# Tuning a helical minibinder against coiled-coil domain-containing protein 85C-like

The binder covers a long, mostly helical surface of coiled-coil domain-containing protein 85C-like, from Euteleostomi, where hydrophobic side chains lie among charged ones. It is an 86-residue miniprotein that meets this surface with two helices. All structures and outcomes here are model predictions, plausible but untested.

Target: MMEKGAQQPPPKGAEGPGEDVAKIPDEELLRWSKEELVRRLRRAETEKRGVIVEHGNLMREVNRRLQQHLNEIRGLKDVNQKLQEDNQELRDLCCFLDDDRQK

Starting binder: SSRVSDRELVRAVRRVERLLRIIRRALERARRIIEELDAELREYARSPSPEVAARILENVRELLREWRLVRESYREIAEILRRALA

Predicted complex (target, then binder):
């Protein structure tokens, strides 16, 4: 079907949707005008700003979720610990040894 | 501006496109890691175990590695664009 691979790209250097610039050989990229190359770089600048925003949003989401989980776990540990304080002698010894070996 | 040669512009386009792809893949992996962390933290809250804790720690380390990759890649893109676009 694509036997017409020799469809020598008309010099539309901006085969526009060049999302696959990595697949375009250097010799073909060199045929692009400077304006086309600069336009591609300006498009990449816009994309860079978009990924920065996306990254920042993701980091804030992660921090919010981790904090929420840590608060929940801390609360459950506090309740559990208060319930177990009656058997504290053995636990104090274990905690002491654990603190001494902290890892 | 015409201070940058055509070969330099081609190299800049190629490098920036590669770096953007690296970032997108890192963010995609990070999203999966965050979902795994969510599930693992819930499991740990219900039934703490050293095995779950180890998985959580490993995923945190992987996430930090992805953040470093994104940050390093972004800085390189910014520098390339600054030089190429004056």
């Amino acid at each position: 079907m694509m036997e017409k691979g020799a469809q020598q790209p008309p010099p539309k250097g901006a085969e526009g949707p060049g999302e696959d610039v990595a697949k375009i050989p250097d010799e073909e990229l060199l045929r692009w005008s400077k304006e086309e190359l600069v336009r591609r770089l300006r498009r990449a600048e816009t994309e860079k700003r978009g990924v920065i925003v996306e990254h920042g949003n993701l980091m804030r989401e992660v921090n919010r979720r981790l904090q929420q989980h840590l608060n929940e776990i801390r609360g459950l540990k506090d309740v559990n610990q208060k319930l177990q304080e009656d058997n504290q002698e053995l636990r104090d010894l274990c905690c002491f040894l654990d603190d001494d070996r902290q890892k | 501006s015409s201070r940058v040669s055509d070969r330099e512009l081609v190299r800049a386009v190629r490098r920036v496109e590669r770096l953007l792809r690296i970032i997108r893949r890192a963010l995609e992996r990070a999203r999966r890691i965050i979902e795994e962390l969510d599930a693992e933290l819930r499991e740990y809250a219900r039934s703490p175990s050293p095995e779950v804790a180890a998985r959580i720690l490993e995923n945190v380390r992987e996430l930090l590695r992805e953040w470093r990759l994104v940050r390093e890649s972004y800085r390189e893109i910014a520098e390339i664009l600054r030089r190429a676009l004056a």

Replacements are always in the binder, and each mutant is built on and compared with the best design so far.

## Ala12Gly/Leu27Phe

Problem: Ala12 touches target Leu41, and Leu27 lies against target Glu54 and His55. What does Ala12Gly/Leu27Phe do?

Solution: It is predicted to weaken binding, and no reliable pose emerges. Glycine may loosen the helix, or phenylalanine may crowd its neighbours.

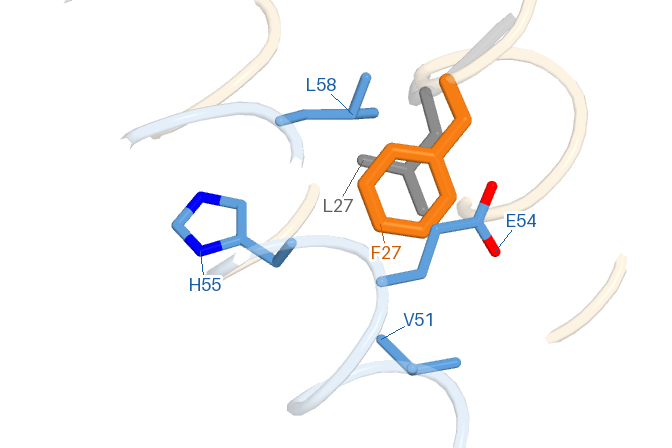
Leu27Phe near target Glu54 and His55, with the old side chain gray, the new one orange and target residues blue. Here and below, any dashes link polar atoms that lie close in one sampled model; the text goes by what most predictions agree on, which may be fewer bonds.

## Leu9Phe/Arg24Leu/Leu27Ser

Problem: Leu9 contacts target Lys34 and Leu37, Arg24 pairs with target Glu47, and Leu27 meets target His55. How does Leu9Phe/Arg24Leu/Leu27Ser fare?

Solution: Computed binding goes down sharply, leaving the placement uncertain. Leucine cannot keep the salt bridge, and serine probably buries too little surface.

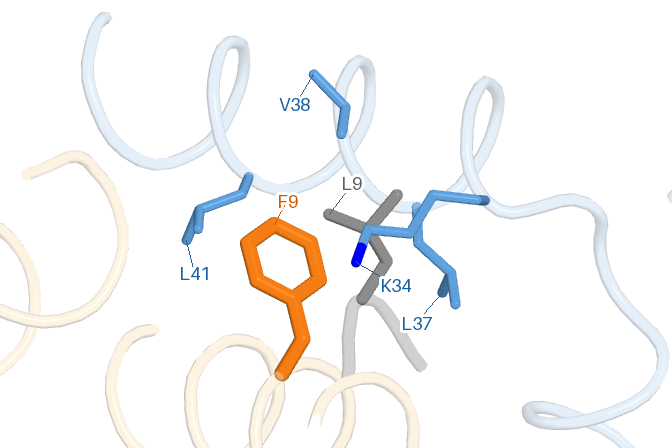
Leu9Phe beside target Lys34 and Leu37.

## Asp38Ala/Arg42Pro

Problem: Asp38 forms a salt bridge with target Arg65 and a hydrogen bond with target His69, which Arg42 grazes. What follows from Asp38Ala/Arg42Pro?

Solution: The pair is predicted to be damaging, and the model cannot place the binder firmly. Alanine can make neither polar bond, while proline may kink the helix.

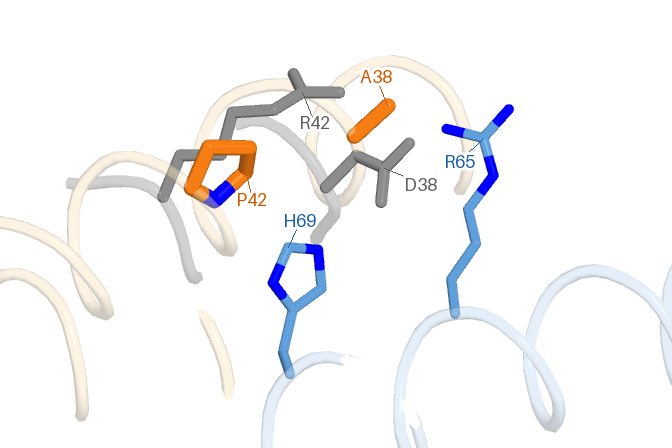
Asp38Ala/Arg42Pro with target Arg65 and His69.

## Leu27Val/Asp38Ala

Problem: Leu27 rests on target Glu54 and His55, and Asp38 binds target Arg65 and His69. What about Leu27Val/Asp38Ala?

Solution: Computed binding falls steeply, with no dependable pose. Valine's shorter reach and weaker helix preference may compound the loss of the carboxylate.

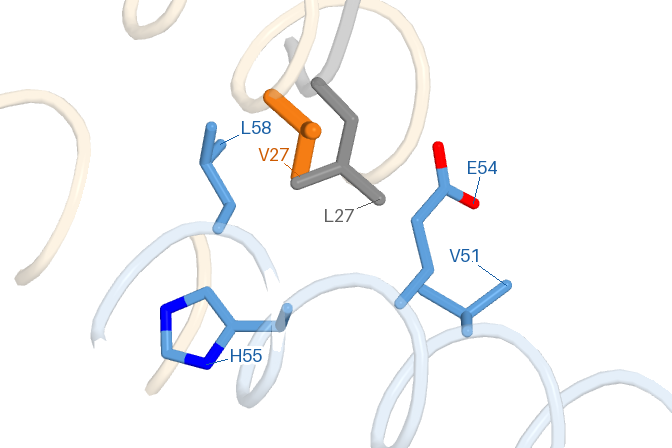
Leu27Val near target Glu54 and His55.

## Val16Ile/Arg24Gly/Arg31Met

Problem: Val16 brushes target Leu41 and Ala44, while Arg24 and Arg31 pair with target Glu47 and Glu54, respectively. What does Val16Ile/Arg24Gly/Arg31Met change?

Solution: It is predicted to be very damaging, and its position is unresolved. Removing positive charges opposite these glutamates is a likely cause, as is glycine in mid-helix.

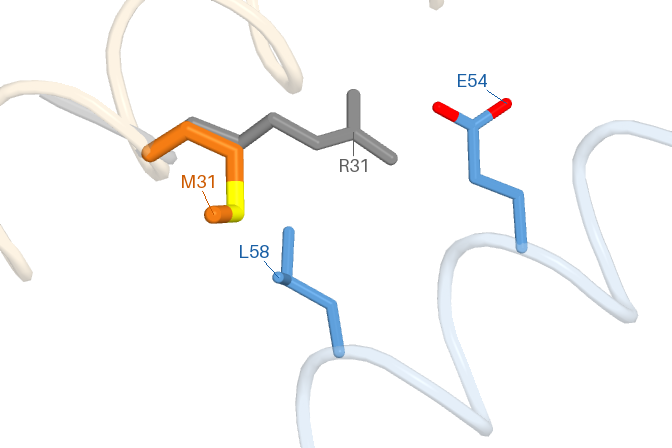
Arg31Met, overlaid on the earlier pose, with target Glu54 and Leu58.

## Leu20Gln/Arg42Pro

Problem: Leu20 sits against target Ala44 and Glu47, and Arg42 skims target His69. How does Leu20Gln/Arg42Pro compare?

Solution: Computed binding goes down, without a trustworthy pose. Polar glutamine may suit the alanine poorly, though the proline alone could be responsible.

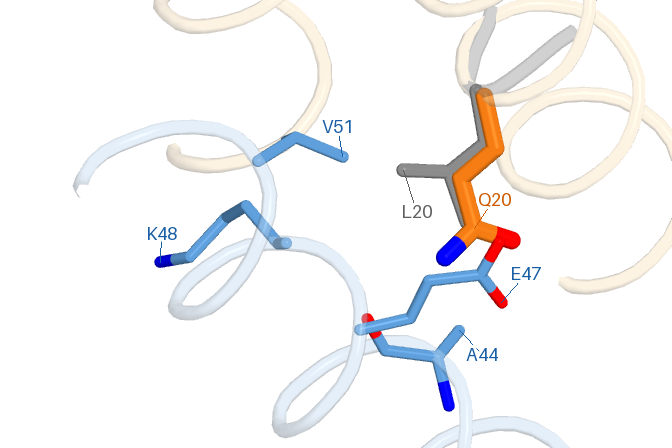
Leu20Gln, overlaid on the earlier pose, near target Ala44 and Glu47.

## Arg31Glu/Tyr74Trp/Leu85Glu

Problem: Arg31 pairs with target Glu54. In the second helix, Tyr74 touches target Lys48 and Ile52, and Leu85 target Leu41 and Arg42. What does Arg31Glu/Tyr74Trp/Leu85Glu bring?

Solution: It is predicted to weaken binding greatly, and no clear arrangement appears. Glu31 would face a like charge, and Glu85 would put charge against a leucine.

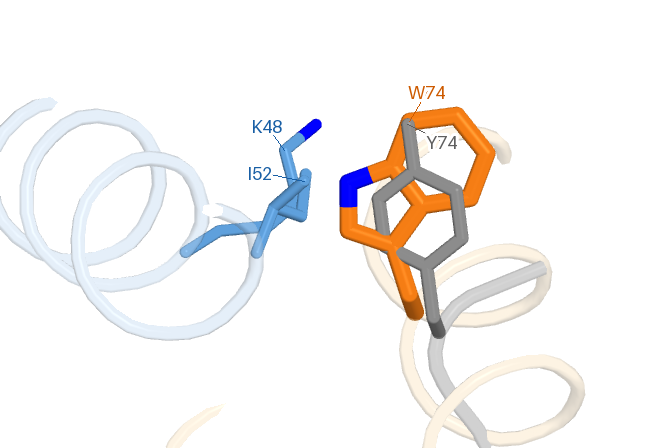
Tyr74Trp beside target Lys48 and Ile52.

## Val13Pro/Ala45Ser/Leu63Tyr

Problem: Val13 contacts target Val21 and Leu41, Ala45 grazes target Ile73 and Leu76, and Leu63 meets target Val62. What happens with Val13Pro/Ala45Ser/Leu63Tyr?

Solution: Computed binding drops a long way, and the pose is uncertain. Proline, which cannot donate a backbone hydrogen bond, is the main suspect, though tyrosine's bulk may contribute.

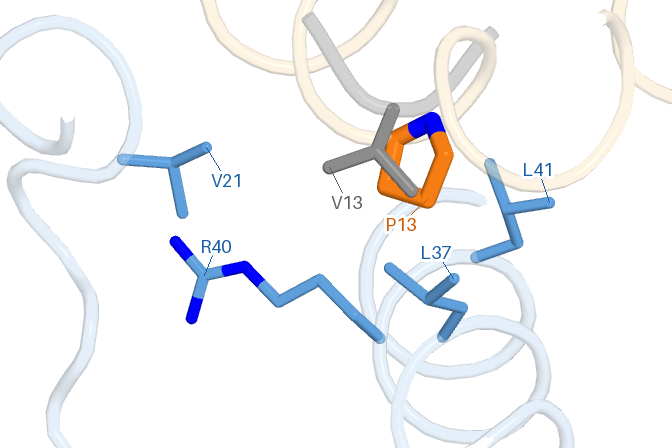
Val13Pro, overlaid on the earlier pose, with target Val21 and Leu41.

## Leu9Phe/Val10Ala/Tyr44Arg

Problem: Leu9 and Val10 share target Leu37, Val10 also reaches target Leu29 and Leu30, and Tyr44 covers target Ile73. How does Leu9Phe/Val10Ala/Tyr44Arg do?

Solution: The mutant is predicted to be damaging and finds no settled position. Alanine may leave a gap among the leucines, and arginine may cover isoleucine poorly.

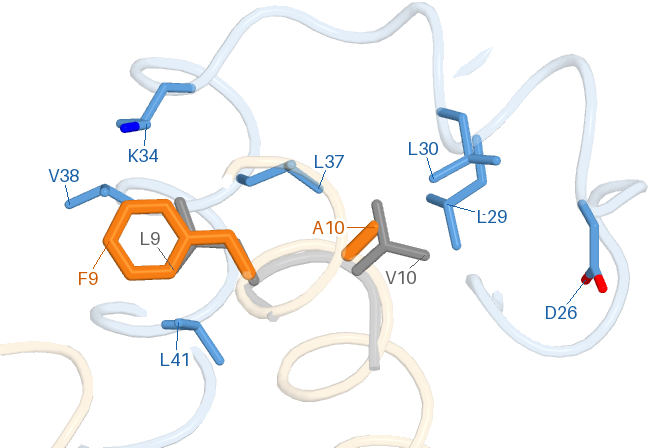
Leu9Phe/Val10Ala among target Leu29, Leu30, Lys34 and Leu37.

## Val13Ile/Asp38Lys

Problem: Val13 lies against target Val21 and Leu41, and Asp38 pairs with target Arg65. What is the effect of Val13Ile/Asp38Lys?

Solution: Computed binding goes down markedly, with no credible pose. Lysine probably repels the arginine, although the added bulk of isoleucine cannot be excluded.

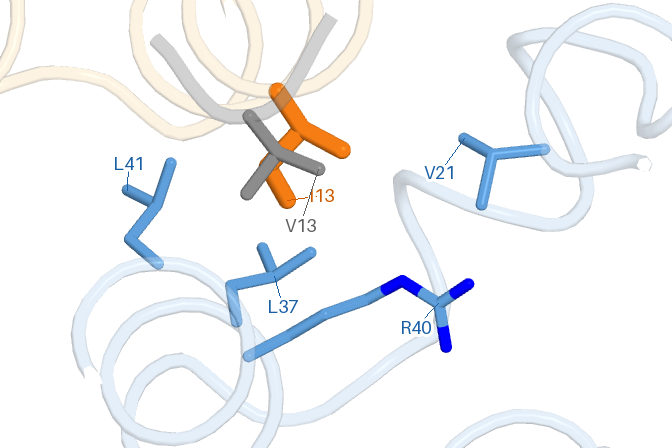
Val13Ile near target Val21 and Leu41.

## Asp6Asn/Ala45Arg

Problem: Asp6 forms a salt bridge with target Lys34, and Ala45 only skims target Ile73 and Leu76. What does Asp6Asn/Ala45Arg do?

Solution: It is predicted to strengthen binding and becomes the best design so far. Asn6 gives up the salt bridge but hydrogen-bonds to the backbone of target Trp32 and lies against target Lys34 and Leu37. Arg45 reaches target His69 with a hydrogen bond and target Glu72 with a salt bridge. These bonds plausibly secure both ends of the first helix, though either replacement could dominate.

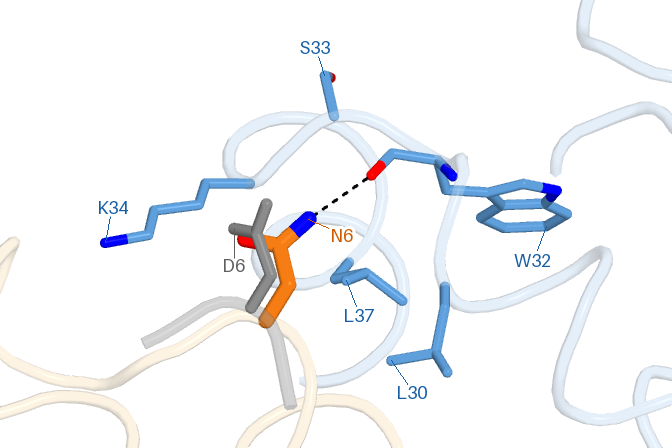
Asp6Asn with target Trp32, Lys34 and Leu37.

## Val10Ile/Arg14Lys

Problem: Val10 nestles among target Leu29, Leu30 and Leu37. Arg14 pairs with target Asp26 and hydrogen-bonds to the backbone of target Val21 and Ile24. What about Val10Ile/Arg14Lys?

Solution: The pair is predicted to be tolerated, with no clear gain, and is not kept. Ile10 touches the same leucines. Lys14 loses the backbone bonds but keeps the salt bridge and touches target Val21, which may be enough.

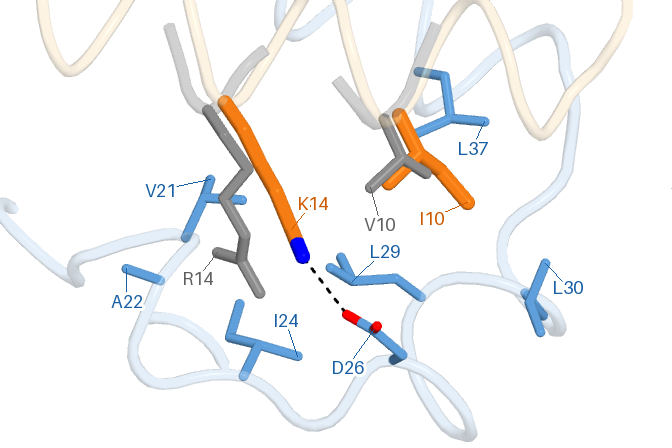
Val10Ile/Arg14Lys near target Val21, Asp26, Leu29 and Leu37.

## Leu41Phe/Trp67Phe/Val70Ile

Problem: Binder Leu41 touches target His69, Trp67 spans target His55, Leu58 and Met59, and Val70 meets target His55. How does Leu41Phe/Trp67Phe/Val70Ile fare?

Solution: Computed binding goes up, and all three replacements are carried forward. Phe41 keeps target His69 and adds target Leu66 and Ile73. Phe67 retains target His55 and Met59, and Ile70 stays on that histidine. Wider hydrophobic coverage by Phe41 is a plausible reason, but no mutant isolates it.

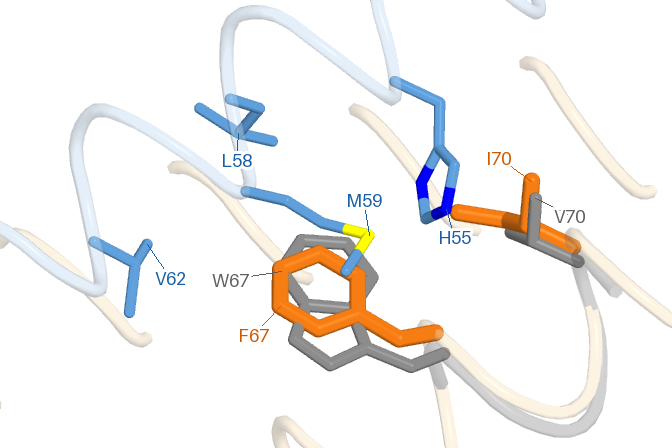
Trp67Phe/Val70Ile facing target His55, Leu58 and Met59.

## Leu9Ile/Leu27Pro/Asp38Gln

Problem: Leu9 contacts target Lys34 and Leu37, Leu27 target Glu54 and His55, and Asp38 target Arg65 and His69. What follows from Leu9Ile/Leu27Pro/Asp38Gln?

Solution: It is predicted to be severely damaging, leaving the pose in doubt. Proline probably distorts the middle of the helix, and neutral glutamine cannot form the salt bridge.

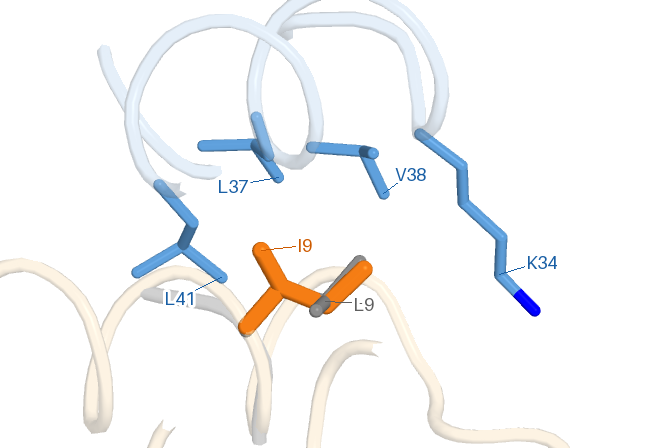
Leu9Ile, overlaid on the earlier pose, with target Lys34 and Leu37.

## Tyr74Glu/Arg75Glu

Problem: Tyr74 rests on target Lys48 and Ile52, while Arg75 has no lasting target contact. What does Tyr74Glu/Arg75Glu change?

Solution: Computed binding stays about level, and the mutant is set aside. Glu74 still touches target Ile52 and hydrogen-bonds to target His55, perhaps offsetting the lost ring. Glu75 remains free of steady contacts.

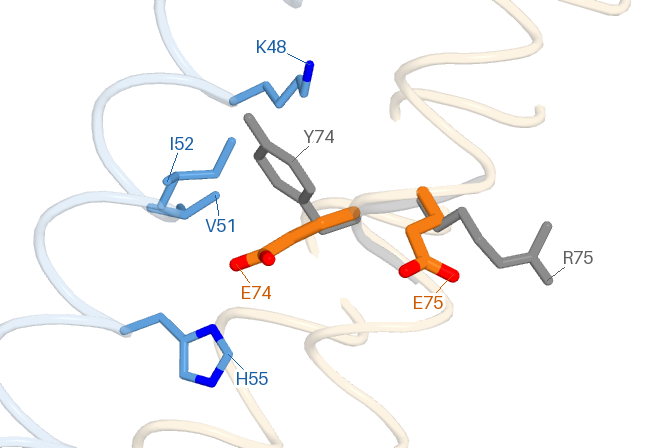
Tyr74Glu/Arg75Glu near target Lys48, Ile52 and His55.

## Val16Thr/Ile34Met/Ala78Gly

Problem: Ile34 lies on target Leu58, Val62 and Arg65. Val16 grazes target Leu41 and Ala44, and Ala78 target Lys48. How does Val16Thr/Ile34Met/Ala78Gly compare?

Solution: It is predicted to be advantageous and becomes the best design so far. Met34 trades target Leu58 for Leu66, while binder Phe67 picks up target Leu58 and Val62. Thr16 and Gly78 stay marginal. Flexible methionine may fit this hydrophobic stretch better, though its share of the gain is unknown.

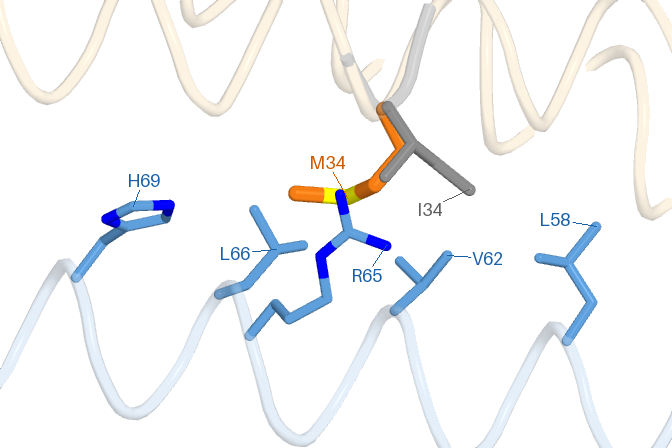
Ile34Met among target Leu58, Val62, Arg65 and Leu66.

## Asn6Ile/Tyr44Val/Ile77Arg

Problem: Asn6 hydrogen-bonds to the backbone of target Leu30 and Trp32, Tyr44 covers target Ile73, and Ile77 touches target Lys48. What happens with Asn6Ile/Tyr44Val/Ile77Arg?

Solution: Computed binding goes down, so the mutant is dropped. Ile6 lies against target Leu30, Lys34 and Leu37 without those hydrogen bonds. Val44 hardly reaches target Ile73, and Arg77 holds no steady contact, perhaps repelled by the lysine. Each loss could contribute.

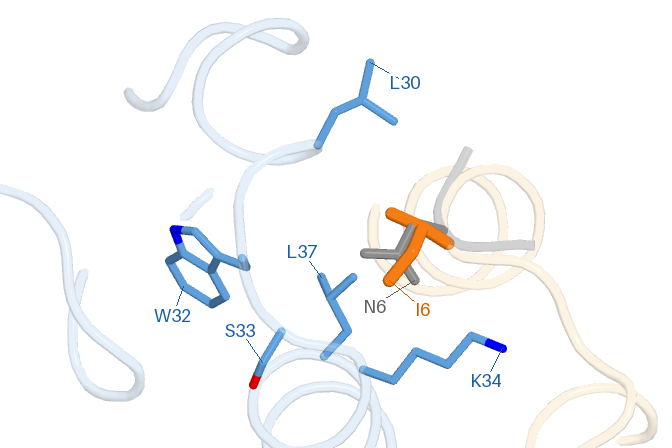
Asn6Ile beside target Leu30, Trp32, Lys34 and Leu37.

## What the target wants from a binder

The best design overall carries Asp6Asn/Val16Thr/Ile34Met/Leu41Phe/Ala45Arg/Trp67Phe/Val70Ile/Ala78Gly. It is predicted to bind far better than the start, with a confidently modelled interface.

Final binder: SSRVSNRELVRAVRRTERLLRIIRRALERARRIMEELDAEFREYRRSPSPEVAARILENVRELLREFRLIRESYREIGEILRRALA

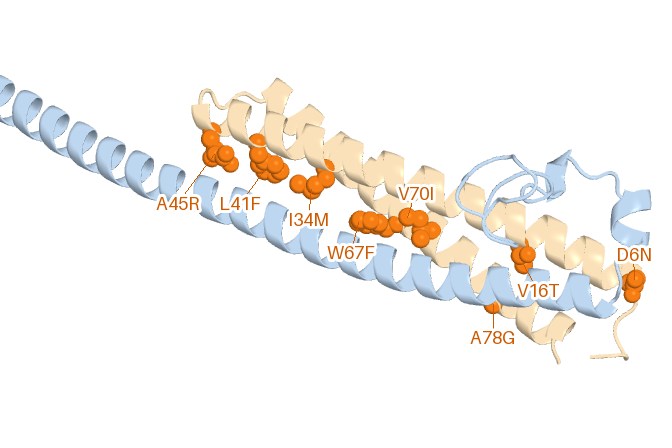
The final complex, with the target pale blue, the binder pale orange and side chains that differ from the start as orange spheres.

Because replacements come in groups, individual preferences are inferences. The predictions favor a hydrophobic stripe along the binder's first helix. Leu9, Val10 and Val13 cover the target's leucine-rich patch, Leu20 and Leu27 follow its long helix, and Met34, Phe41 and Tyr44 cover the stretch from target Val62 to Ile73. The second helix adds Leu63, Phe67, Ile70, Ile77, Leu81 and Leu85.

They also favor matched polar partners: Asn6 for the target backbone near Trp32, a positive residue at 14 for target Asp26, Glu17 for target Arg40, Arg31 for target Glu54, Asp38 for target Arg65 and His69, and Arg45 for target Glu72. Binder positions 10, 14, 74 and 75 appear to allow some variation.

The changes to avoid are those found in mutants with weaker computed binding: proline in the first helix, charge reversal at 31 or 38, and replacement of Leu9, Arg24, Leu27, Asp38 or Tyr44.